The target is the ribonuclease VapC from the Terrabacteria group.

Target sequence: MAPPLIVLDTTVLVDLLRGFDASRQFVDALDRRITCSEVTRVELLQGMRPHERSRTERLLSIVHWVPVDEGIARHAGMLGRRFRQSHSGIGAVDLIVAATALELQAPLATHNVRHFPMFKGLQPPY

Starting binder sequence: MSFDEEYRRLQGRYSGMSNAEIVAEIRRLIVIAAALKDVIENRAGEVSPETLRRLAKRYMSVDDEIDYLLEELEER

Co-folded model of the target and the binder:
């Protein structure tokens, strides 16, 4: 039986990297497999400070990474058509993260809740 | 430049690409967008205000290009 998944975006993953207590408590209480889009890996690596390399590598090693394939890209395009014009601030990366969570039928954890109107009632995880 | 002119530019640029080529291009543009976003959000003090404005404009253009390609795939 496959474990249930949860998708985290860059906002949550950066908090974990930086040792923010609330993010650690959130993750410690999860009974779901931590999952991220490969776009989140790219963002984390681009923003990595030199002294964070060891901690970053440890964090990357425990995440289940999902590539951007054609199916996810098509789904992100549909979300963009539906939501981007009526909701300012939604970036293409946000659409890809949303599509990833929807394709996996997984909840999303993010602090950028206004960027994810396709997830009704979404609240920051902490 | 009008929205129709930018759309025609992107259409001309990508009209001959396969779906696999479009996915590869999306992945490439994501790397560029992430690098620009890092400078804008985390290293703004390392560049002049004029450079920061150019990078922000470039980021917006790259983000719009990714969105165009996502919509192109959806229509196919």
């Amino acid at each position: 039986m496959a474990p249930p998944l949860i998708v985290l975006d860059t906002t949550v993953l950066v908090d974990l990297l930086r040792g923010f207590d609330a993010s650690r408590q959130f993750v410690d209480a999860l009974d779901r497999r931590i999952t991220c889009s490969e776009v989140t890996r790219v963002e984390l690596l681009q923003g990595m400070r030199p002294h964070e390399r060891s901690r970053t590598e440890r964090l990357l090693s425990i995440v289940h990474w999902v590539p951007v394939d054609e199916g996810i890209a098509r789904h992100a395009g549909m979300l963009g058509r539906r939501f981007r014009q009526s909701h300012s601030g939604i970036g293409a990366v946000d659409l890809i993260v949303a599509a990833t969570a929807l394709e996996l039928q997984a909840p999303l954890a993010t602090h950028n809740v206004r960027h994810f109107p396709m997830f009704k009632g979404l609240q920051p995880p902490y | 430049m009008s929205f129709d002119e930018e759309y025609r530019r992107l259409q001309g640029r990508y009209s001959g690409m396969s779906n696999a080529e479009i996915v590869a291009e999306i992945r490439r543009l994501i790397v560029i967008a992430a690098a620009l976003k890092d400078v804008i959000e985390n290293r703004a003090g390392e560049v002049s205000p004029e450079t920061l404005r150019r990078l922000a404009k470039r980021y917006m253009s790259v983000d719009d290009e990714i969105d165009y390609l996502l919509e192109e795939l959806e229509e196919r």

All structures and all gains or losses in binding described here are computed predictions, and none has been checked by experiment.

The first round makes the swap Leu73Asp in the binder's third helix, and predicted binding is far weaker. In the starting design, Leu73 hydrogen-bonds through its backbone to the target's Arg74. The variant cannot be placed reliably on the target, so its contacts are unknown. Aspartate has the same backbone atoms to offer, which suggests that leucine contributes something more, perhaps nonpolar bulk or support for the end of the helix.

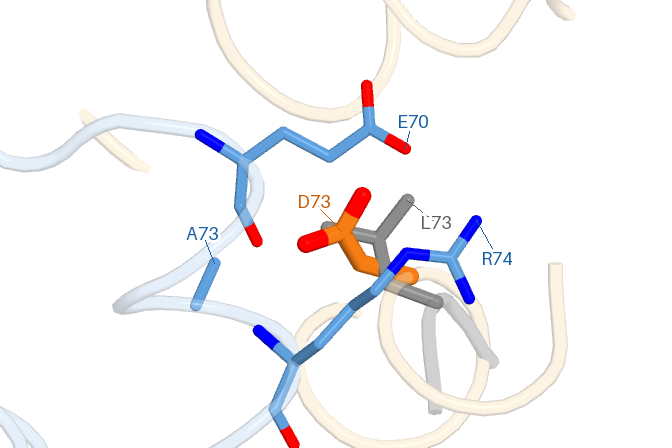
Leu73Asp overlaid on the earlier pose, with the old side chain in gray, the new one in orange and the target's Glu70, Ala73 and Arg74 in blue. Dashes in these pictures mark polar contacts in a single prediction; the text goes by what most predictions agree on, which may be fewer bonds.

Leu73Lys puts the opposite charge at the same position and also comes out far behind in the prediction. There is no dependable bound structure in which to look for the backbone bond to the target's Arg74. Lysine suits a helix well, so helix preference alone is unlikely to explain both results, and the loss of a nonpolar side chain fits better. The starting sequence remains the working design.

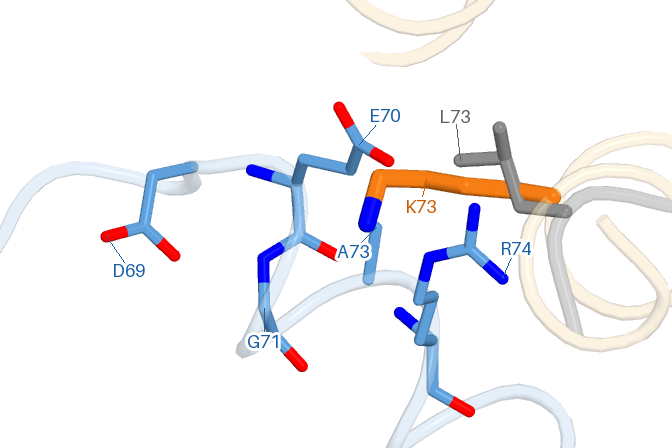
Leu73Lys overlaid on the earlier pose, near the target's Asp69, Glu70, Ala73 and Arg74.

With Ile30Ala + Ala34Lys, both in the second helix, predicted binding is much weaker. The binder's Ile30 normally rests against the target's Val39 and Ile96, while its Ala34 fits against the target's Glu43 and Gln46. The variant has no trustworthy docked position. Alanine may leave the nonpolar patch underfilled, and lysine may crowd a spot that suits a methyl group, but the two effects cannot be separated.

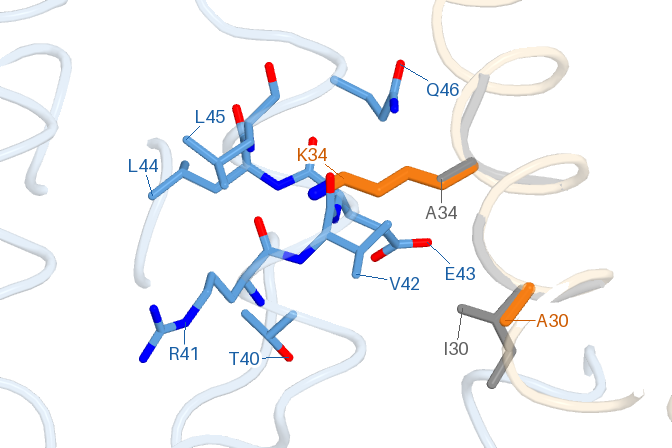
Ile30Ala + Ala34Lys superimposed on the earlier pose, with target residues including Val42, Glu43 and Gln46.

Val31Thr + Asp38Glu, on the same helix, falls far behind the working design in the prediction. Threonine at binder position 31 only grazes the target's Val42 and Gln46, as valine does. Glutamate at 38 keeps the aspartate's contact with the target's Gln46 and extends to Gly47. These small differences do not explain so large a loss, and neither swap is kept.

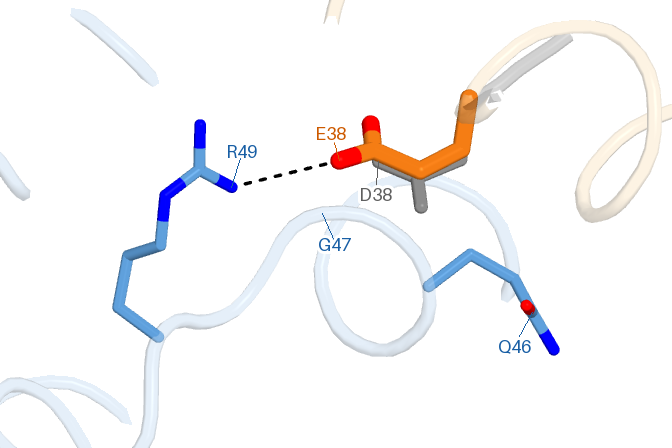
Asp38Glu beside the target's Gln46, Gly47 and Arg49.

Asp67Glu lengthens an acidic side chain in the third helix by one methylene group, and predicted binding is stronger. Aspartate lies against the target's Arg84 and forms a salt bridge with it. Glutamate retains both interactions, reaches the target's Ala92 and Leu95, and hydrogen-bonds to the Ala92 backbone. The binder's Asp63 loses its own salt bridge to that arginine, but the added reach appears to outweigh this. Glu67 enters the working design.

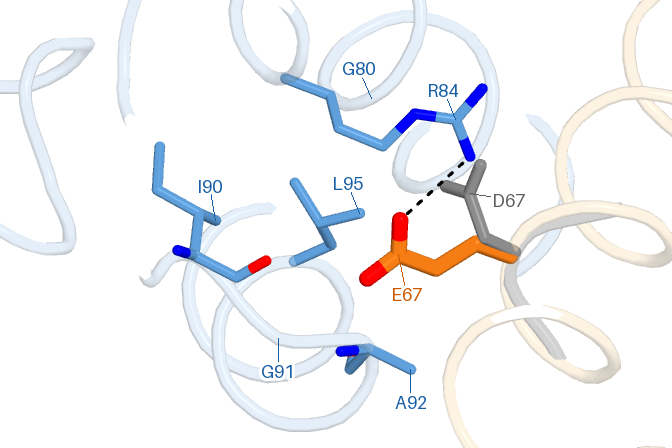
Asp67Glu among the target's Arg84, Gly91, Ala92 and Leu95.

One turn along the helix, Leu70Phe makes predicted binding far weaker. The binder's Leu70 sits on a nonpolar surface formed by the target's Ala73, Ala76 and Ile96. With phenylalanine, the placement of the binder is too uncertain to assign contacts. Both side chains are hydrophobic, so shape is the likely problem: a rigid, flat ring may not settle where the smaller, branched leucine does.

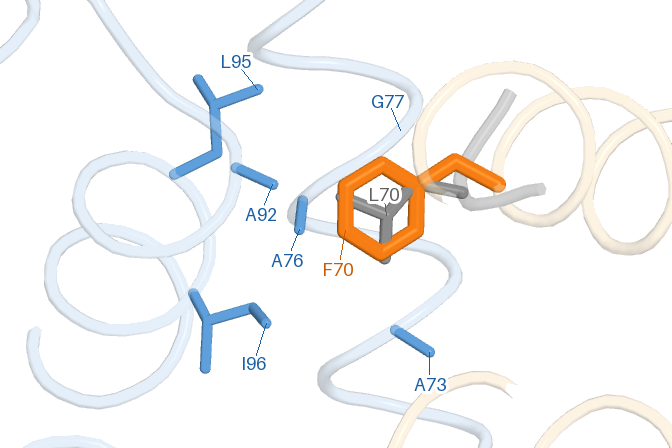
Leu70Phe with the target's Ala73, Ala76, Gly77, Ala92, Leu95 and Ile96.

Ile66Met, also in the third helix, leaves predicted binding about the same. Methionine touches the target's Ala92 just as isoleucine does. Elsewhere, the binder's Ile30 picks up the target's Val42 and its Leu70 picks up Ala92, while its Glu71 loses contact with the target's Arg81. Either nonpolar side chain seems adequate here, and the working design keeps Ile66.

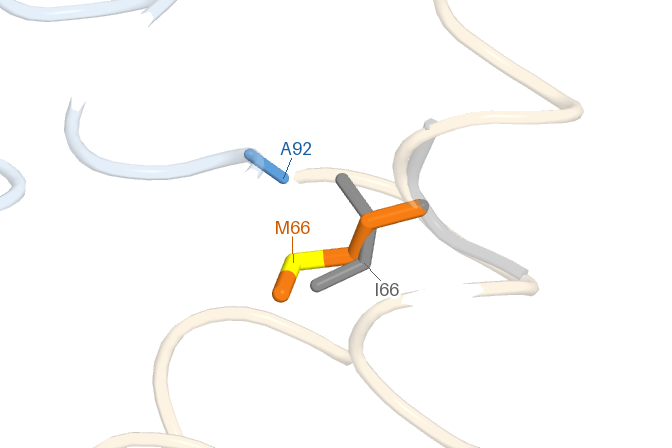
Ile66Met next to the target's Ala92.

The next round combines Ile30Ser + Glu74Lys and comes out far behind in the prediction. In the working design, Ile30 covers the target's Val39 and Ile96, and Glu74 lies along the target's Arg74, Gly77 and Met78 while forming a salt bridge with Arg81. No reliable complex emerges for the variant. Serine brings a small polar group to a hydrophobic patch, and lysine brings a positive charge close to arginines. Either could be harmful, and this round cannot assign the blame.

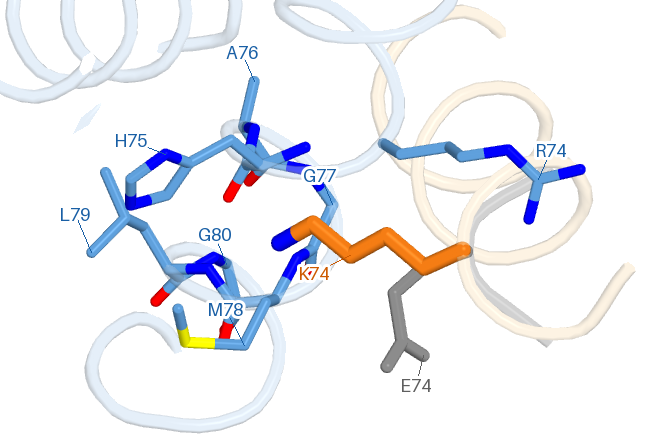
Glu74Lys overlaid on the earlier pose, with target residues including Arg74, Gly77 and Met78.

Predicted binding is far weaker with Asn19Tyr, near the start of the second helix. The binder's Asn19 sits against the target's Glu70 and hydrogen-bonds to it, whereas the tyrosine variant finds no well-defined position. Tyrosine can also donate a hydrogen bond, but its hydroxyl lies at the far end of a bulky ring and probably cannot reproduce the geometry of the short amide.

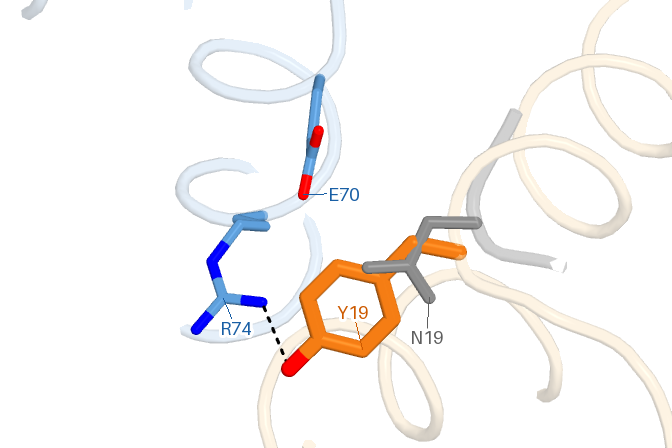
Asn19Tyr with the target's Glu70 and Arg74.

Ile22Leu + Ile30Val, a pair of conservative swaps in the second helix, comes out ahead in the prediction. Binder position 22 has no lasting contact with the target in either form. At position 30, valine keeps the target's Val39 and trades Ile96 for Val42. The binder's Val31 also settles against Val42, and its Val23 gains the target's Asp69. The helix may seat better with a slightly smaller residue at 30, although Leu22 could contribute through the binder's own packing. Both swaps are carried forward, and neither can take sole credit.

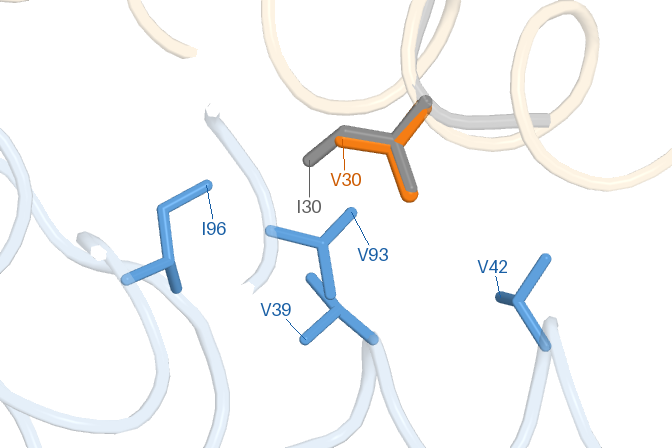
Ile30Val with the target's Val39, Val42, Val93 and Ile96.

Asp63Phe + Leu70Phe places two aromatic rings on the third helix, and predicted binding is much weaker. Beforehand, the binder's Asp63 hydrogen-bonds to the backbone of the target's Ala92, and its Leu70 covers the target's Ala73, Ala76 and Ile96. The variant's contacts cannot be established. Leu70Phe is already damaging alone and may be enough to explain the result, so little can be concluded about position 63, even though a phenylalanine side chain cannot replace aspartate's hydrogen bonding.

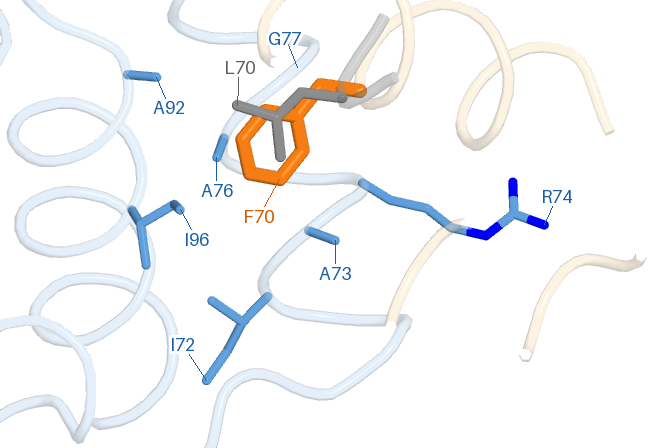
Leu70Phe superimposed on the earlier pose, near the target's Ala73, Ala76, Ala92 and Ile96.

Val23Gln, in the second helix, leaves the design far behind in the prediction. The binder's Val23 lies against the target's Asp69 and Glu70, and glutamine yields no credible bound arrangement. Acidic neighbours might seem to invite a polar partner, but the result suggests that valine's compact shape or nonpolar surface matters more than a possible hydrogen bond.

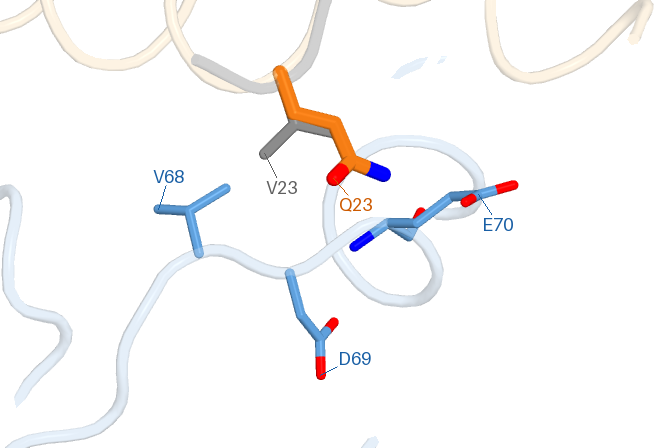
Val23Gln overlaid on the earlier pose, beside the target's Val68, Asp69 and Glu70.

Glu67Ile removes a charge from the third helix, and predicted binding is stronger. At this stage the binder's Glu67 contacts the target's Arg84 and Leu95 and forms a salt bridge with the arginine. Isoleucine gives up the bridge but touches Arg84, Ala92 and Leu95, and the binder's Glu71 gains contact with the target's Gly77. The progression from aspartate to glutamate to isoleucine suggests that this site rewards nonpolar contact more than charge pairing. It may help that the binder's Asp64 still offers Arg84 an acidic partner. Ile67 joins the working design.

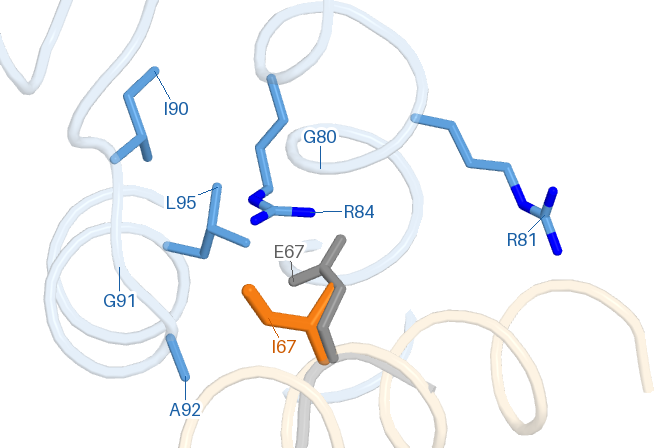
Glu67Ile among the target's Gly80, Arg81, Arg84, Ala92 and Leu95.

Glu74Asp, near the end of the third helix, comes out level in the prediction. The shorter side chain loses contact with the target's Arg74 but keeps Gly77, Met78 and the salt bridge to Arg81. The lost contact therefore looks dispensable while the others remain. Glu74 stays in the working design.

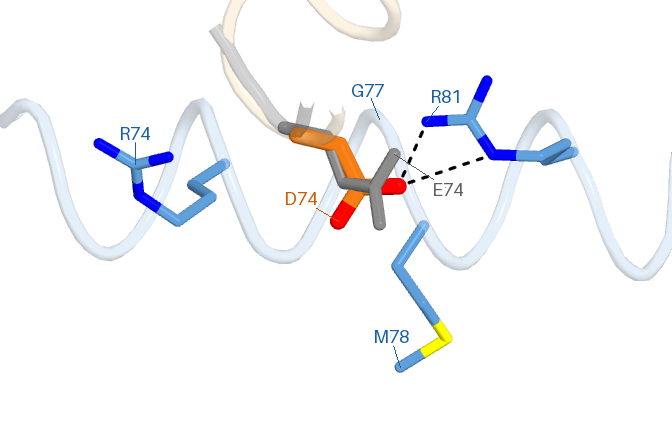
Glu74Asp with the target's Arg74, Gly77, Met78 and Arg81.

With Met17Phe + Glu74Asp, predicted binding is essentially unchanged. Binder position 17 lies in a loop, and neither residue there engages the target consistently. Asp74 again keeps the bridge to the target's Arg81 and lets go of Arg74. The target's Arg49 gains a salt bridge from the binder's Asp38 but also comes close to the binder's Arg43, so attraction and repulsion may offset each other. The pair is not adopted.

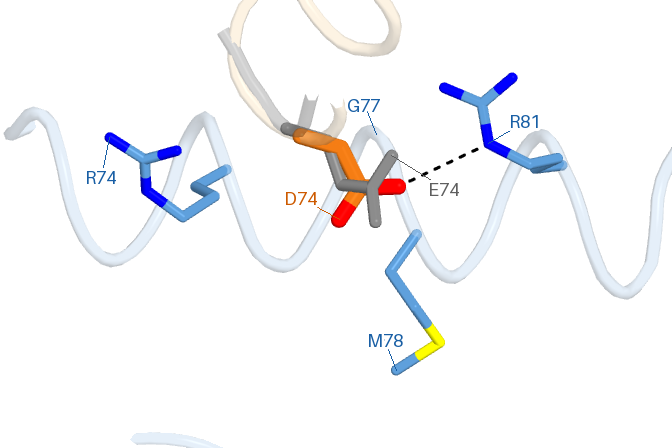
Glu74Asp alongside the target's Arg74, Gly77, Met78 and Arg81.

Glu25Gln neutralizes a side chain in the second helix and lands neither ahead nor behind in the prediction. Neither the acid nor the amide makes a persistent contact with the target, which probably explains why the charge matters so little. The working design keeps Glu25.

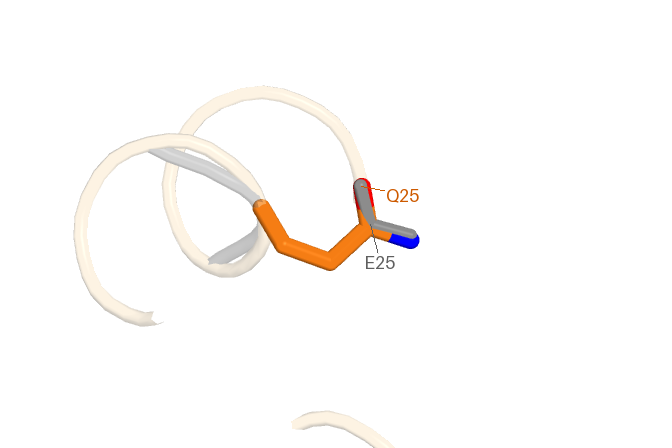
Glu25Gln, with no target residue near enough to be drawn.

Arg13Lys + Arg53Tyr alters the first and third helices, with no clear change in predicted binding. Both binder positions stay out of regular contact with the target before and after. Even the sizeable change from arginine to tyrosine appears tolerated away from the interface, but neither swap is carried forward.

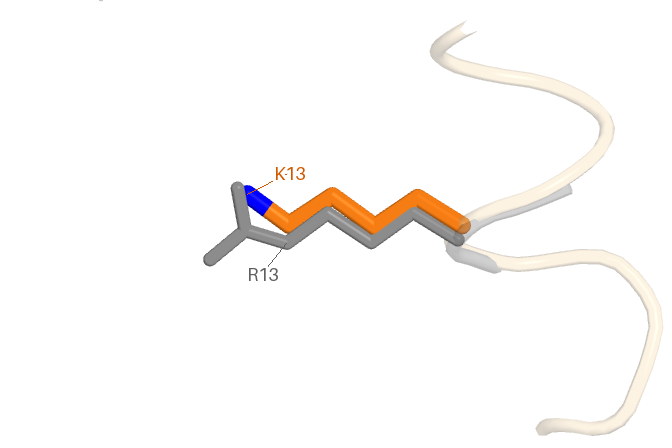
Arg13Lys, with no target residue within drawing distance.

For Phe3Pro + Arg27Lys, predicted binding is about equal to that of the working design. Binder position 3, at the start of the first helix, has no stable target contact with either residue. In the second helix, Arg27 by now only brushes the target's Pro67 and Val68. Lysine rests against Val68 and restores the hydrogen bond to its backbone that arginine makes in the starting design. That bond brings no evident net gain, and the working design is unchanged.

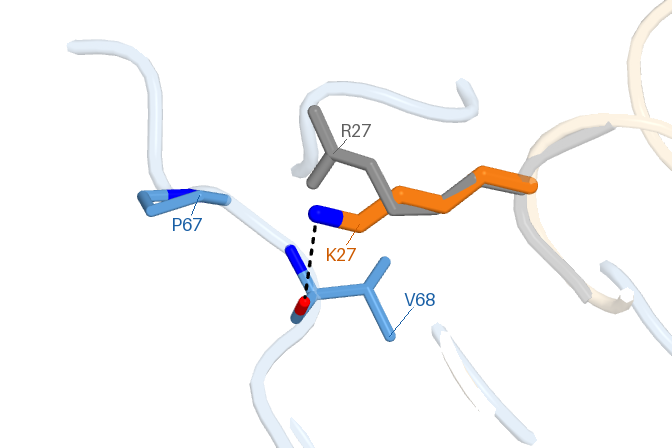
Arg27Lys beside the target's Pro67 and Val68.

Arg27Lys + Glu74Asp also comes out level in the prediction. The binder's Lys27 again turns a glancing contact into packing and a backbone hydrogen bond with the target's Val68, while its Asp74 keeps the target's Gly77, Met78 and Arg81 but loses Arg74. Because Glu74Asp is neutral alone, Arg27Lys is probably close to neutral too. Neither is retained.

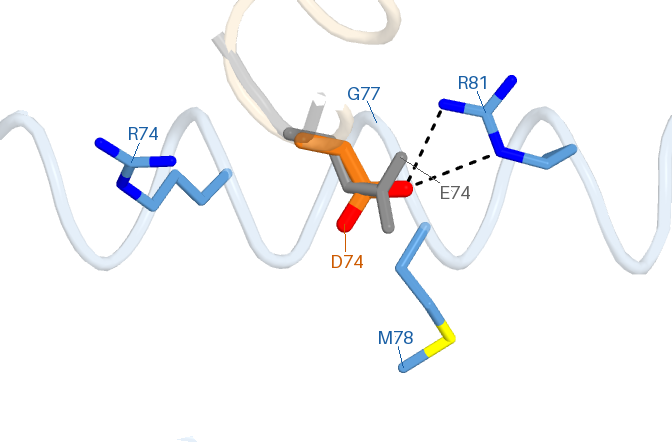
Glu74Asp shown against the target's Arg74, Gly77, Met78 and Arg81.

The best design overall carries Ile22Leu + Ile30Val + Asp67Ile relative to the start, and its predicted binding is far stronger than that of the starting binder.

Final binder sequence: MSFDEEYRRLQGRYSGMSNAELVAEIRRLVVIAAALKDVIENRAGEVSPETLRRLAKRYMSVDDEIIYLLEELEER

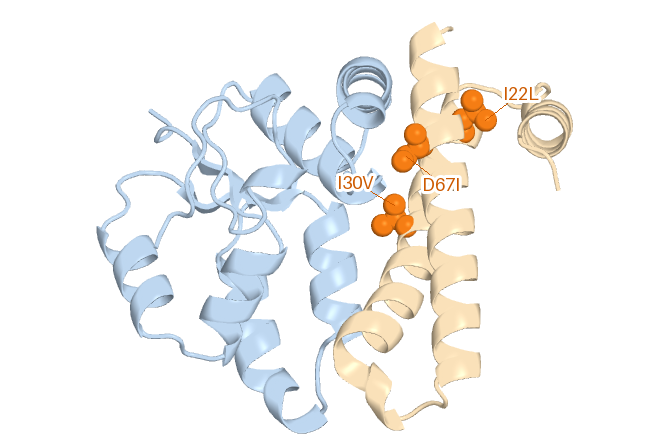
The whole final complex, with the target in pale blue, the binder in pale orange and the side chains that differ from the start as orange spheres.

The predictions favor a binder whose second and third helices present modestly sized aliphatic side chains to this target. On the third helix, that means isoleucine at 67 against the target's Arg84, Ala92 and Leu95, and leucine at 70 against the target's Ala73, Ala76 and Ile96. Binder position 66 accepts isoleucine or methionine, and 73 prefers leucine to either charged residue tried. On the second helix, the favored arrangement has valine at 23 against the target's Asp69 and Glu70, and valines at 30 and 31 on the patch formed by the target's Val39 and Val42. The benefit of the binder's Val30 is seen only together with Leu22.

Around these residues, the predictions favor keeping the binder's Asn19 as a short hydrogen-bonding partner for the target's Glu70, and an acid of either length at binder position 74 for the target's Arg81. The best model also has salt bridges from the binder's Lys37, Asp64 and Glu75 to the target's Glu43, Arg84 and Arg81 respectively, although no swap tests them.

The predictions argue against an aromatic ring at binder position 19 or 70, glutamine at 23, and aspartate or lysine at 73. They also disfavor Ile30Ala + Ala34Lys, Ile30Ser + Glu74Lys and Val31Thr + Asp38Glu, with the evidence applying only to each pair. Swaps confined to positions away from the interface make little predicted difference, and at the interface a well-fitting nonpolar side chain can be worth more than another salt bridge.